# Design review: a helical minibinder against a thioredoxin-like domain

The target is a thioredoxin-like fold domain-containing protein from Ignavibacteria. The binder is a 92-residue minibinder. Nothing here was tested at the bench: the structures are computed, and so is every effect on binding.

Target sequence: MTLTLFITDKCPACARVKKQVDDITKKSNDLNLQIENIKDYPQKNLLIVPALYIEDELYAYGDINEKRLLKRIKVKETETAIISKL

Starting design: GLSKKEALKIAKKVRKRAKKLAKKAEKEGMSDDLMDDFNDLAITLHKVVKSNKKLRKHQLTIDAKGWKKGKIKEHEKILDRIINWIINILNN

Predicted structure:
């Protein structure tokens, strides 16, 4: 499952959150973290940085709660498994 | 997509909800559930922007420096800034 963090240049909140998400994703072999600059993605129309996506879904802005993130990822994995059996 | 009328209606509802959340947070403290509720409001505004062609032509990006647990007024201010920006574009 891919997590994408959208950031911008010279952004203290982005540096803080990047460390948070990096620390979370390092604990799991199933999570891949990508870091992207919003300058390369104007079509996303992002209003706040940093912005964290789970796959193609905007999940949250700002600081990340690890337990809540992992719970949301688990729900998404379960939803995907149910849809594939239909 | 969202019409001008529909987008303005949603933005107005988000403003009302943000005020209620801020009052609740001041009384009870900024819980993780309330942080999720503030995030849901910000995501709703993002969806409004994505769903309206006029809004998509404009750019507003805010550094989430103040979007931290315990910064109740900063969450409300950031949401208000986005809402005012939406209203201004749609009315001009």
């Amino acid at each position: 499952m891919t997590l994408t963090l959208f950031i911008t240049d010279k952004c203290p909140a982005c540096a803080r959150v990047k460390k948070q998400v990096d620390d979370i994703t390092k604990k799991s072999n199933d999570l891949n973290l990508q870091i992207e600059n919003i300058k390369d993605y104007p079509q996303k129309n992002l209003l706040i940085v940093p912005a964290l996506y789970i796959e193609d879904e905007l999940y949250a802005y700002g600081d990340i709660n690890e337990k809540r993130l992992l719970k949301r990822i688990k729900v998404k994995e379960t939803e995907t498994a149910i849809i594939s059996k239909l | 997509g969202l019409s001008k009328k529909e987008a303005l209606k949603i933005a107005k509802k988000v403003r009302k909800r943000a005020k209620k959340l801020a009052k609740k947070a001041e009384k009870e403290g900024m819980s993780d559930d309330l942080m999720d509720d503030f995030n849901d409001l910000a995501i709703t505004l993002h969806k409004v922007v994505k769903s309206n062609k006029k809004l998509r032509k404009h750019q507003l990006t805010i550094d989430a420096k103040g979007w931290k647990k315990g910064k109740i007024k900063e969450h409300e201010k950031i949401l208000d800034r986005i809402i005012n920006w939406i209203i201004n574009i749609l009315n001009n």

The starting design was modelled with three regions against the target. Helix 2 ran across one side. There, binder D33 and D36 formed salt bridges with target R68, N39 and A42 met A60 and Y61, and I43 and H46 reached L58. Further along, V49 and K50 sat on N45. The loop after helix 3 lay beside the target's 46–49 stretch, where I62 and A64 paired backbone to backbone with L47 and V49. Helix 4 added I78 and I82 against L47 and I48. Each design below changed the incumbent, the best version so far.

## 1. N to D at position 39

With N to D at position 39 on the binder, predicted binding went down versus the incumbent, so the starting design stayed in place. N39, on helix 2, had packed against target A60 and hydrogen-bonded to the backbone of Y61. D39 kept the A60 contact but lost the hydrogen bond, and K50 lost its contacts with Q43 and N45. The likely reason is that a negative charge replaced a neutral amide that had suited this spot.

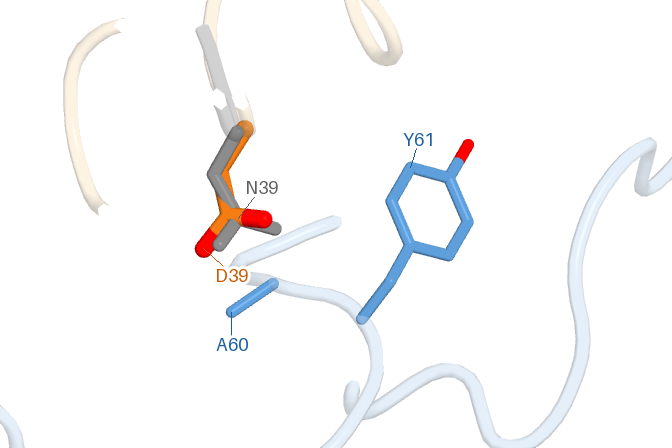
N39D on the binder, with the old side chain in gray, the new one in orange and target residues A60 and Y61 in blue. Only one of the repeated predictions is pictured each time, with dashes for its possible hydrogen bonds; a bond that most other predictions lack is treated as absent in the text.

## 2. A to L at position 42

The effect of entry A to L at position 42 was predicted to be unfavorable for binding, and the incumbent was kept. A42, on helix 2, had rested on target Y61. L42 touched both Y61 and I48, yet binder W67 lost its own contact with Y61. The larger side chain may have claimed space that the tryptophan had been using.

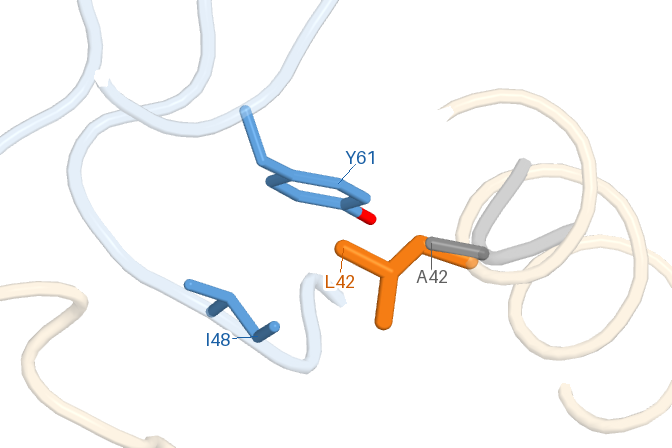
A42L on the binder, beside target residues I48 and Y61.

## 3. Q to P at position 59

This variant changed Q to P at position 59, and the verdict was neutral for predicted binding; the incumbent stayed. Q59, in the loop before the paired stretch, had made only slight contact with target P42 and L46, and P59 made none that lasted. Elsewhere, D63 gained a contact with C11 while K68 moved away from R16. With so little contact at stake, a small effect is unsurprising.

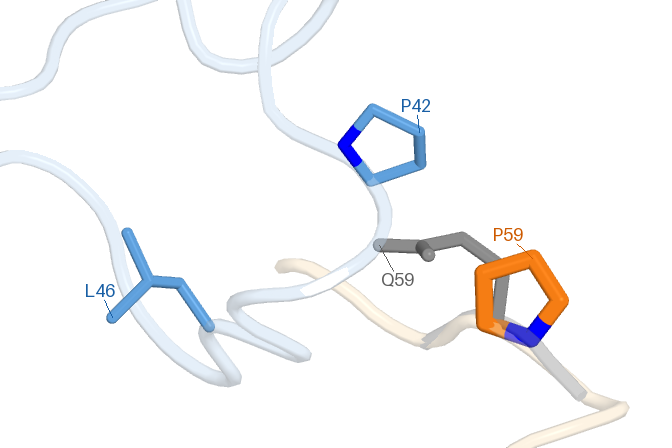
Q59P on the binder, near target residues P42 and L46.

## 4. V to L at position 49

V to L at position 49 on the binder took predicted binding down versus the incumbent, which was retained. Both V49 and L49, on helix 2, packed on target N45 and L47. The differences lay next door: H46 lost its hydrogen bond to the backbone of K44, and K50 lost its contacts with Q43 and N45. Leucine's extra bulk probably disturbed a close fit.

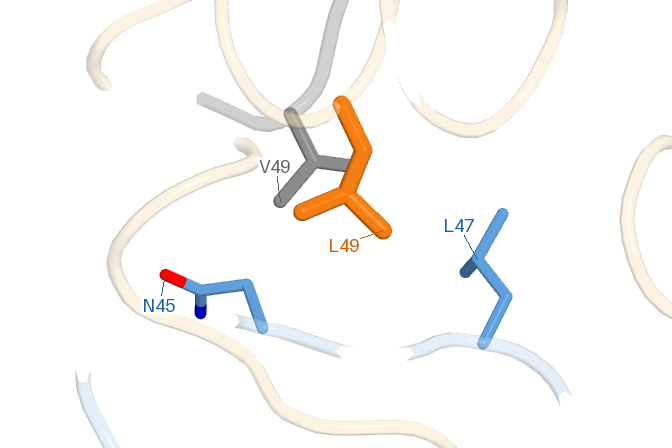
V49L on the binder, against target residues N45 and L47.

## 5. W to I at position 85

Entry W to I at position 85 had an effect predicted to be unfavorable for binding, so the incumbent did not change. W85, on helix 4, had only grazed target L47, and I85 lost even that. H46 shifted its hydrogen bond from the backbone of K44 to that of N45 and left L46, while L60 gained L47 and W67 gained G62. Isoleucine offers less surface than tryptophan, which may be why these gains did not compensate.

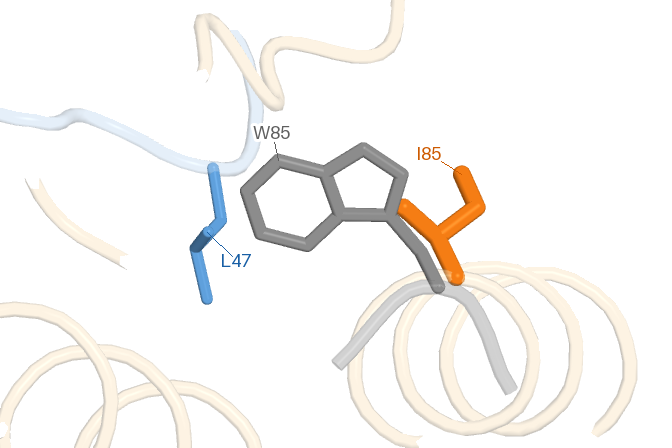
W85I on the binder, near target residue L47.

## 6. H to S at position 46, with I to M at position 62

This variant changed H to S at position 46 and I to M at position 62, and the pair was judged destabilizing for predicted binding. The incumbent stood. On helix 2, H46 had hydrogen-bonded to the backbone of target K44 and packed on L46 and L58; S46 hydrogen-bonded to Y61 instead. In the loop, M62 kept the backbone pairing with L47 and V49. K50 also lost Q43 and N45. Serine is too small to replace histidine's packing, a plausible cause, but the two swaps were never separated.

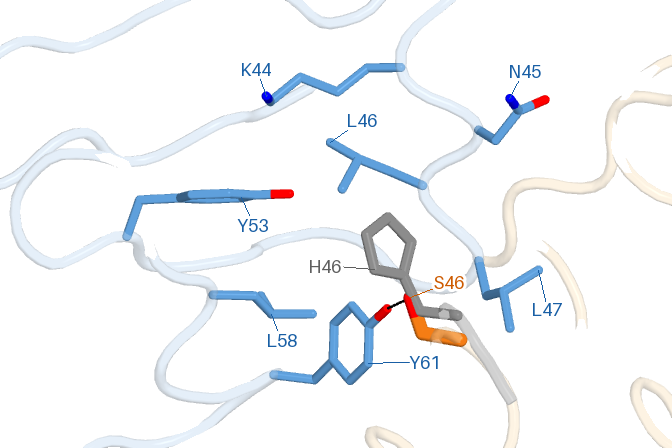
H46S on the binder, with target residues K44, L46, L58 and Y61 among those drawn.

## 7. K to Q at position 68

K to Q at position 68 on the binder left predicted binding flat versus the incumbent, which was kept. K68, in the loop, had packed on target R16 despite their like charges. Q68 held that packing without the repulsion. Removing the clash might have been expected to help, but it was probably too weak to matter much.

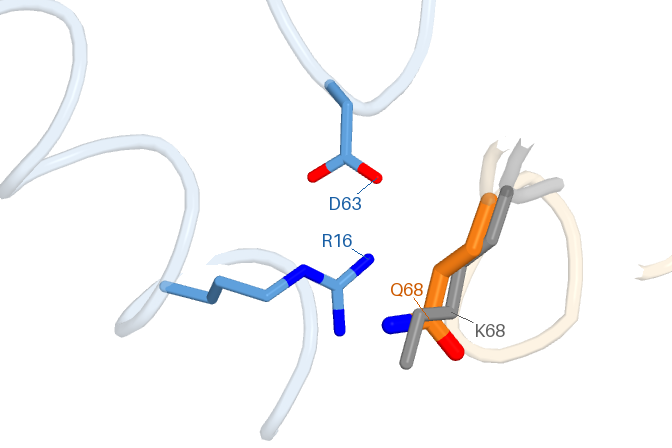
K68Q on the binder, near target residues R16 and D63.

## 8. N to Y at position 39

Entry N to Y at position 39 had a predicted effect unfavorable for binding, leaving the incumbent as it was. N39's packing on target A60 and its hydrogen bond to the backbone of Y61 both disappeared. Y39 hydrogen-bonded to the backbone of D63 instead. Tyrosine is probably too large for the place asparagine had filled, so both swaps tried here gave up the bond to Y61 and fared worse.

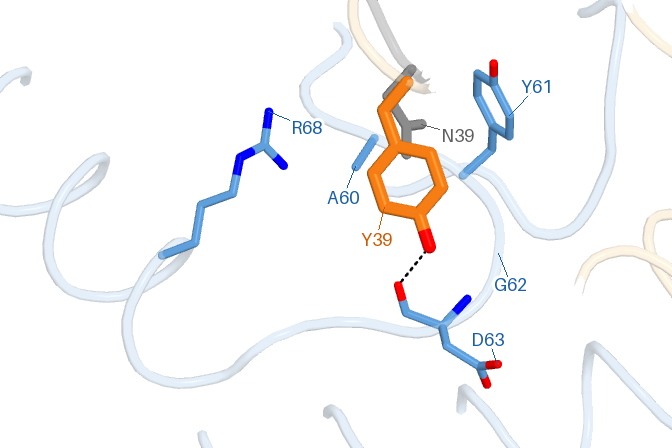
N39Y on the binder, with target residues A60, Y61 and D63 among those drawn.

## 9. A to M at position 42

This variant changed A to M at position 42, and the verdict was neutral for predicted binding. The incumbent remained. Like leucine at the same position, M42 reached target I48 as well as Y61. Unlike leucine, it did not cost W67 its contact with Y61. Methionine's unbranched, flexible side chain may fit more easily, though the added contact brought no predicted gain.

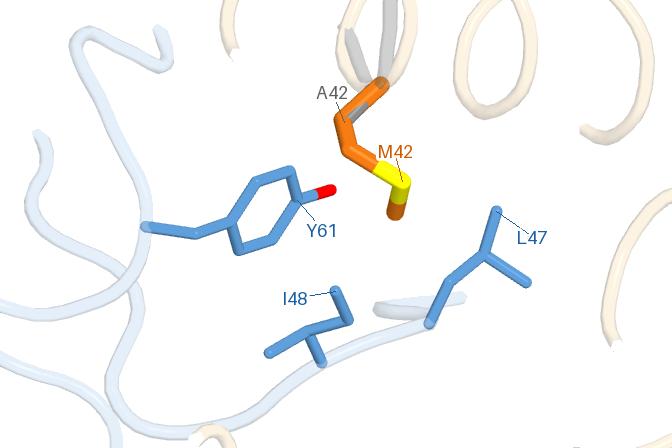
A42M on the binder, beside target residues I48 and Y61.

## 10. Q to M at position 59, with T to V at position 61

With Q to M at position 59 and T to V at position 61 on the binder, predicted binding was flat versus the incumbent, which stayed. M59 packed on target P42 more firmly than Q59 had. V61 kept T61's packing on I38 and V49 but lost its hydrogen bond to the backbone of L46, since valine has no polar group to make one. K50 also left N45. Gains and losses may have cancelled, but the pair cannot be split.

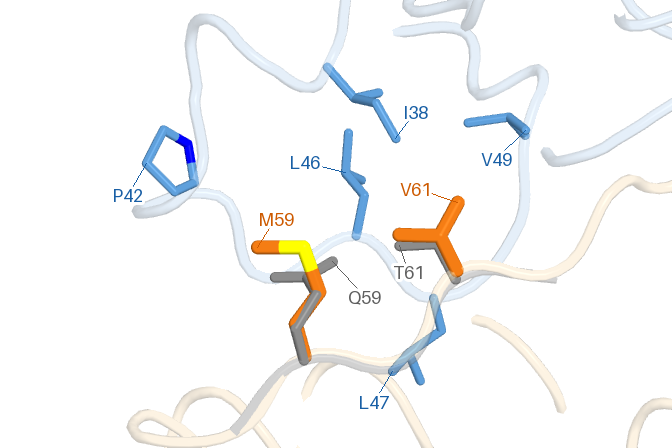
Q59M and T61V on the binder, around target residues I38, P42, L46 and V49.

## 11. K to G at position 57

Entry K to G at position 57 had an effect predicted to be neutral for binding, and the incumbent was unchanged. This helix 3 residue had no lasting contact with the target either before or after the swap. That fits the flat result.

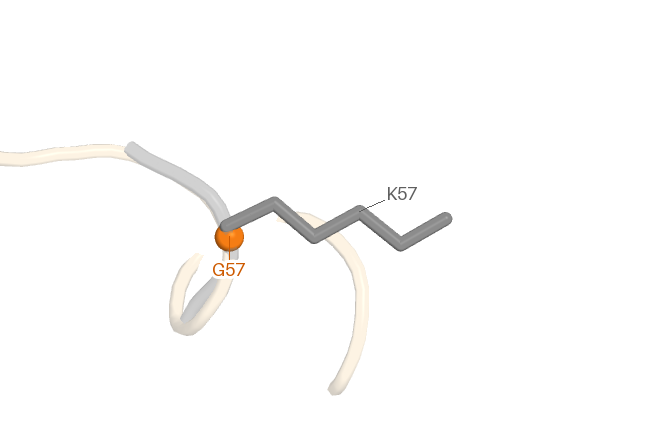
K57G on the binder, with no target residue close enough to be drawn.

## 12. L to D at position 34, with G to Y at position 66

This variant changed L to D at position 34 and G to Y at position 66, and the pair was judged stabilizing for predicted binding. Both swaps were carried forward in a new incumbent. Neither residue, one on helix 2 and one in the loop, had a lasting target contact before or after. D32 even lost its hydrogen bond to target N65, and K68 its packing on R16. The contacts do not explain the gain, and neither swap can be credited alone.

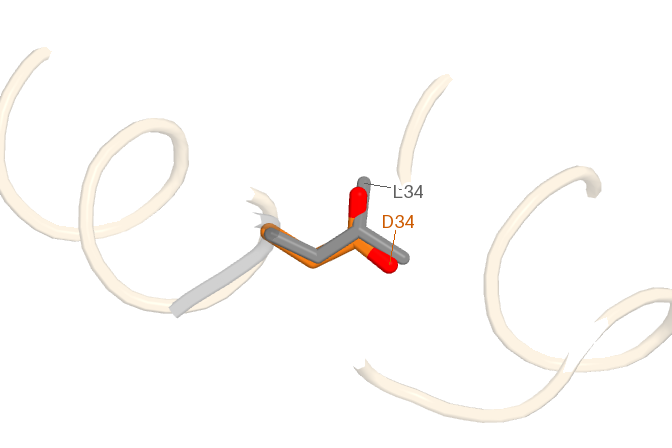
L34D on the binder, with no target residue close enough to be drawn.

## 13. K to L at position 50

K to L at position 50 on the binder moved predicted binding up versus the incumbent, and the swap was carried forward. K50, on helix 2, had packed on target N45 and hydrogen-bonded to the backbone of Q43. L50 gave up the bond and kept the packing. An uncharged side chain probably suits this contact better, as it avoids the cost of burying a charge.

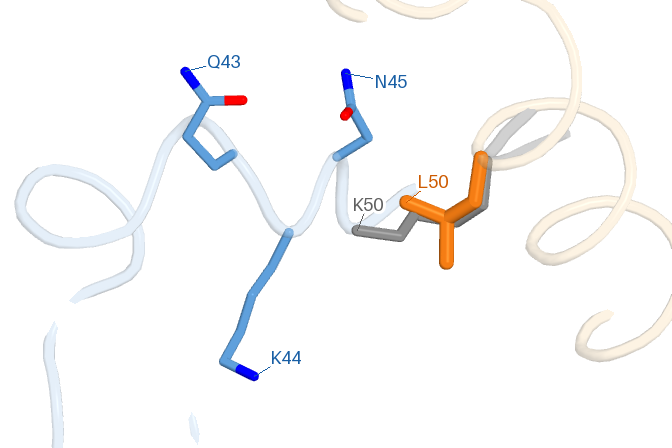
K50L on the binder, near target residues Q43, K44 and N45.

## 14. R to W at position 56

Entry R to W at position 56 had a predicted effect strongly unfavorable for binding, and the incumbent held. On helix 3, R56 had used its side chain to hydrogen-bond to the backbone of target Q43 and its own backbone to hydrogen-bond to N45, which it also packed against. W56 kept only a glancing touch on N45. Tryptophan is bulky and cannot replace arginine's charged, polar reach, the likely reason for so large a drop.

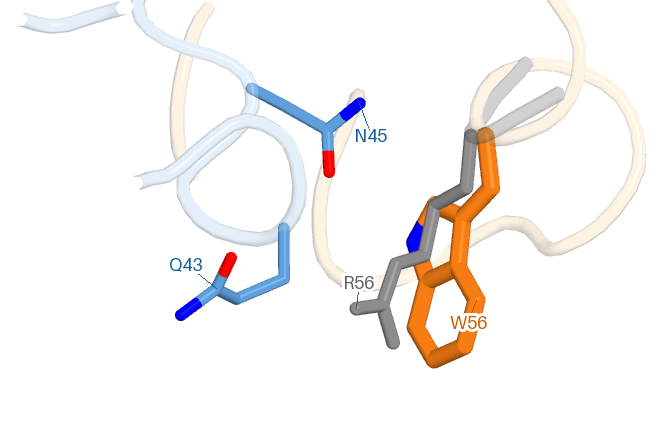
R56W on the binder, near target residues Q43 and N45.

## 15. H to R at position 46

This variant changed H to R at position 46, with a verdict of neutral for predicted binding; the incumbent was kept. R46 held the hydrogen bond to the backbone of target K44 and the packing on L46 and L58. It lost the bond to the backbone of N45, but packed on N45 and L47 and hydrogen-bonded to Y53. Nearby, T61 lost its bond to the backbone of L46. The longer side chain made more contacts, perhaps offset by the cost of bringing a positive charge close to K44.

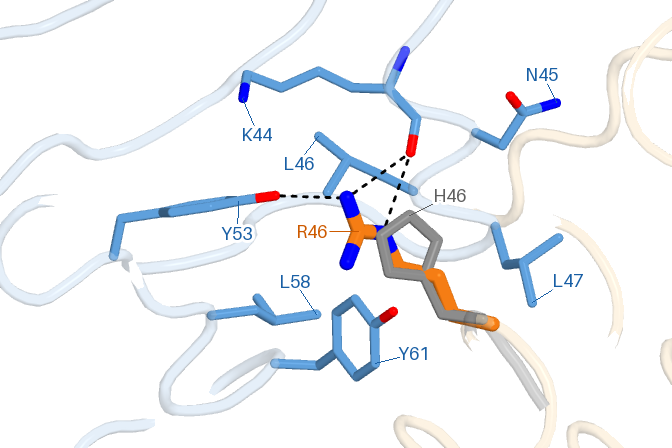
H46R on the binder, with target residues K44, N45, Y53 and L58 among those drawn.

## 16. A to G at position 64

A to G at position 64 on the binder put predicted binding up versus the incumbent, and the swap was carried forward. G64, in the loop, kept A64's backbone pairing with target V49. Around it, T61 gained I48, and W67 gained G62 and a backbone pairing with D63, while W85 lost L47. The smaller residue may have let the loop settle closer.

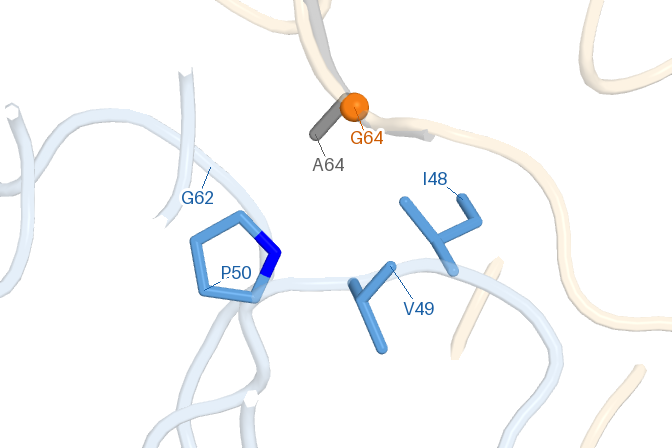
A64G on the binder, with target residues I48, V49 and G62 among those drawn.

## The final design

The last incumbent was the best overall. It carried L34D, K50L, A64G and G66Y, and was predicted to bind far better than the starting design.

Final design: GLSKKEALKIAKKVRKRAKKLAKKAEKEGMSDDDMDDFNDLAITLHKVVLSNKKLRKHQLTIDGKYWKKGKIKEHEKILDRIINWIINILNN

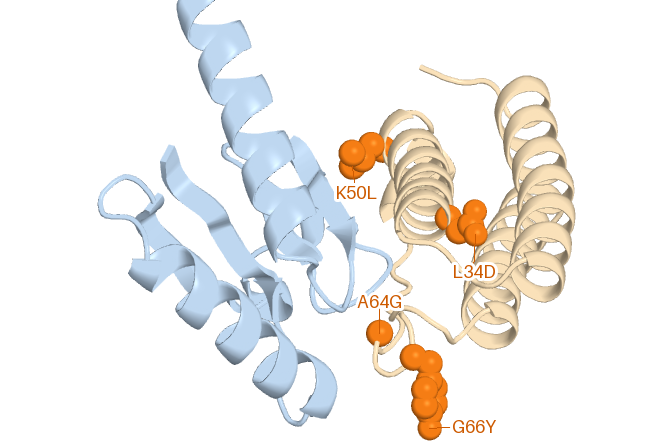
The whole final complex, with the target in pale blue, the binder in pale orange and the changed side chains as orange spheres.

## What this target wants from a binder

The predictions favor a helix across target L58–Y61 and N45, followed by a loop paired with L47 and V49. At binder position 39 they favor asparagine, a compact, neutral polar residue that bonds to the backbone of Y61; an acid and a large aromatic both fared worse. Position 42 favors a small residue or flexible methionine over leucine, and position 49 favors valine over leucine.

Position 46 favors a side chain long enough to reach the backbone of K44 and pack on L46 and L58. Histidine and arginine both did so; serine did not, though its test included a second swap. Position 50 favors a nonpolar side chain on N45. Position 56 favors arginine, and tryptophan there is the clearest thing to avoid. Glycine is favored at 64, where the backbone does the pairing, and tryptophan over isoleucine at 85.

Positions 57, 59 and 68 look tolerant, with less certainty at 59, where one of the two tests was paired. The gain from 34 and 66 is worth keeping as a pair until each is tried alone. D33 and D36, facing the positive charge of R68, were never varied; their salt bridges make chemical sense, but their worth remains untested.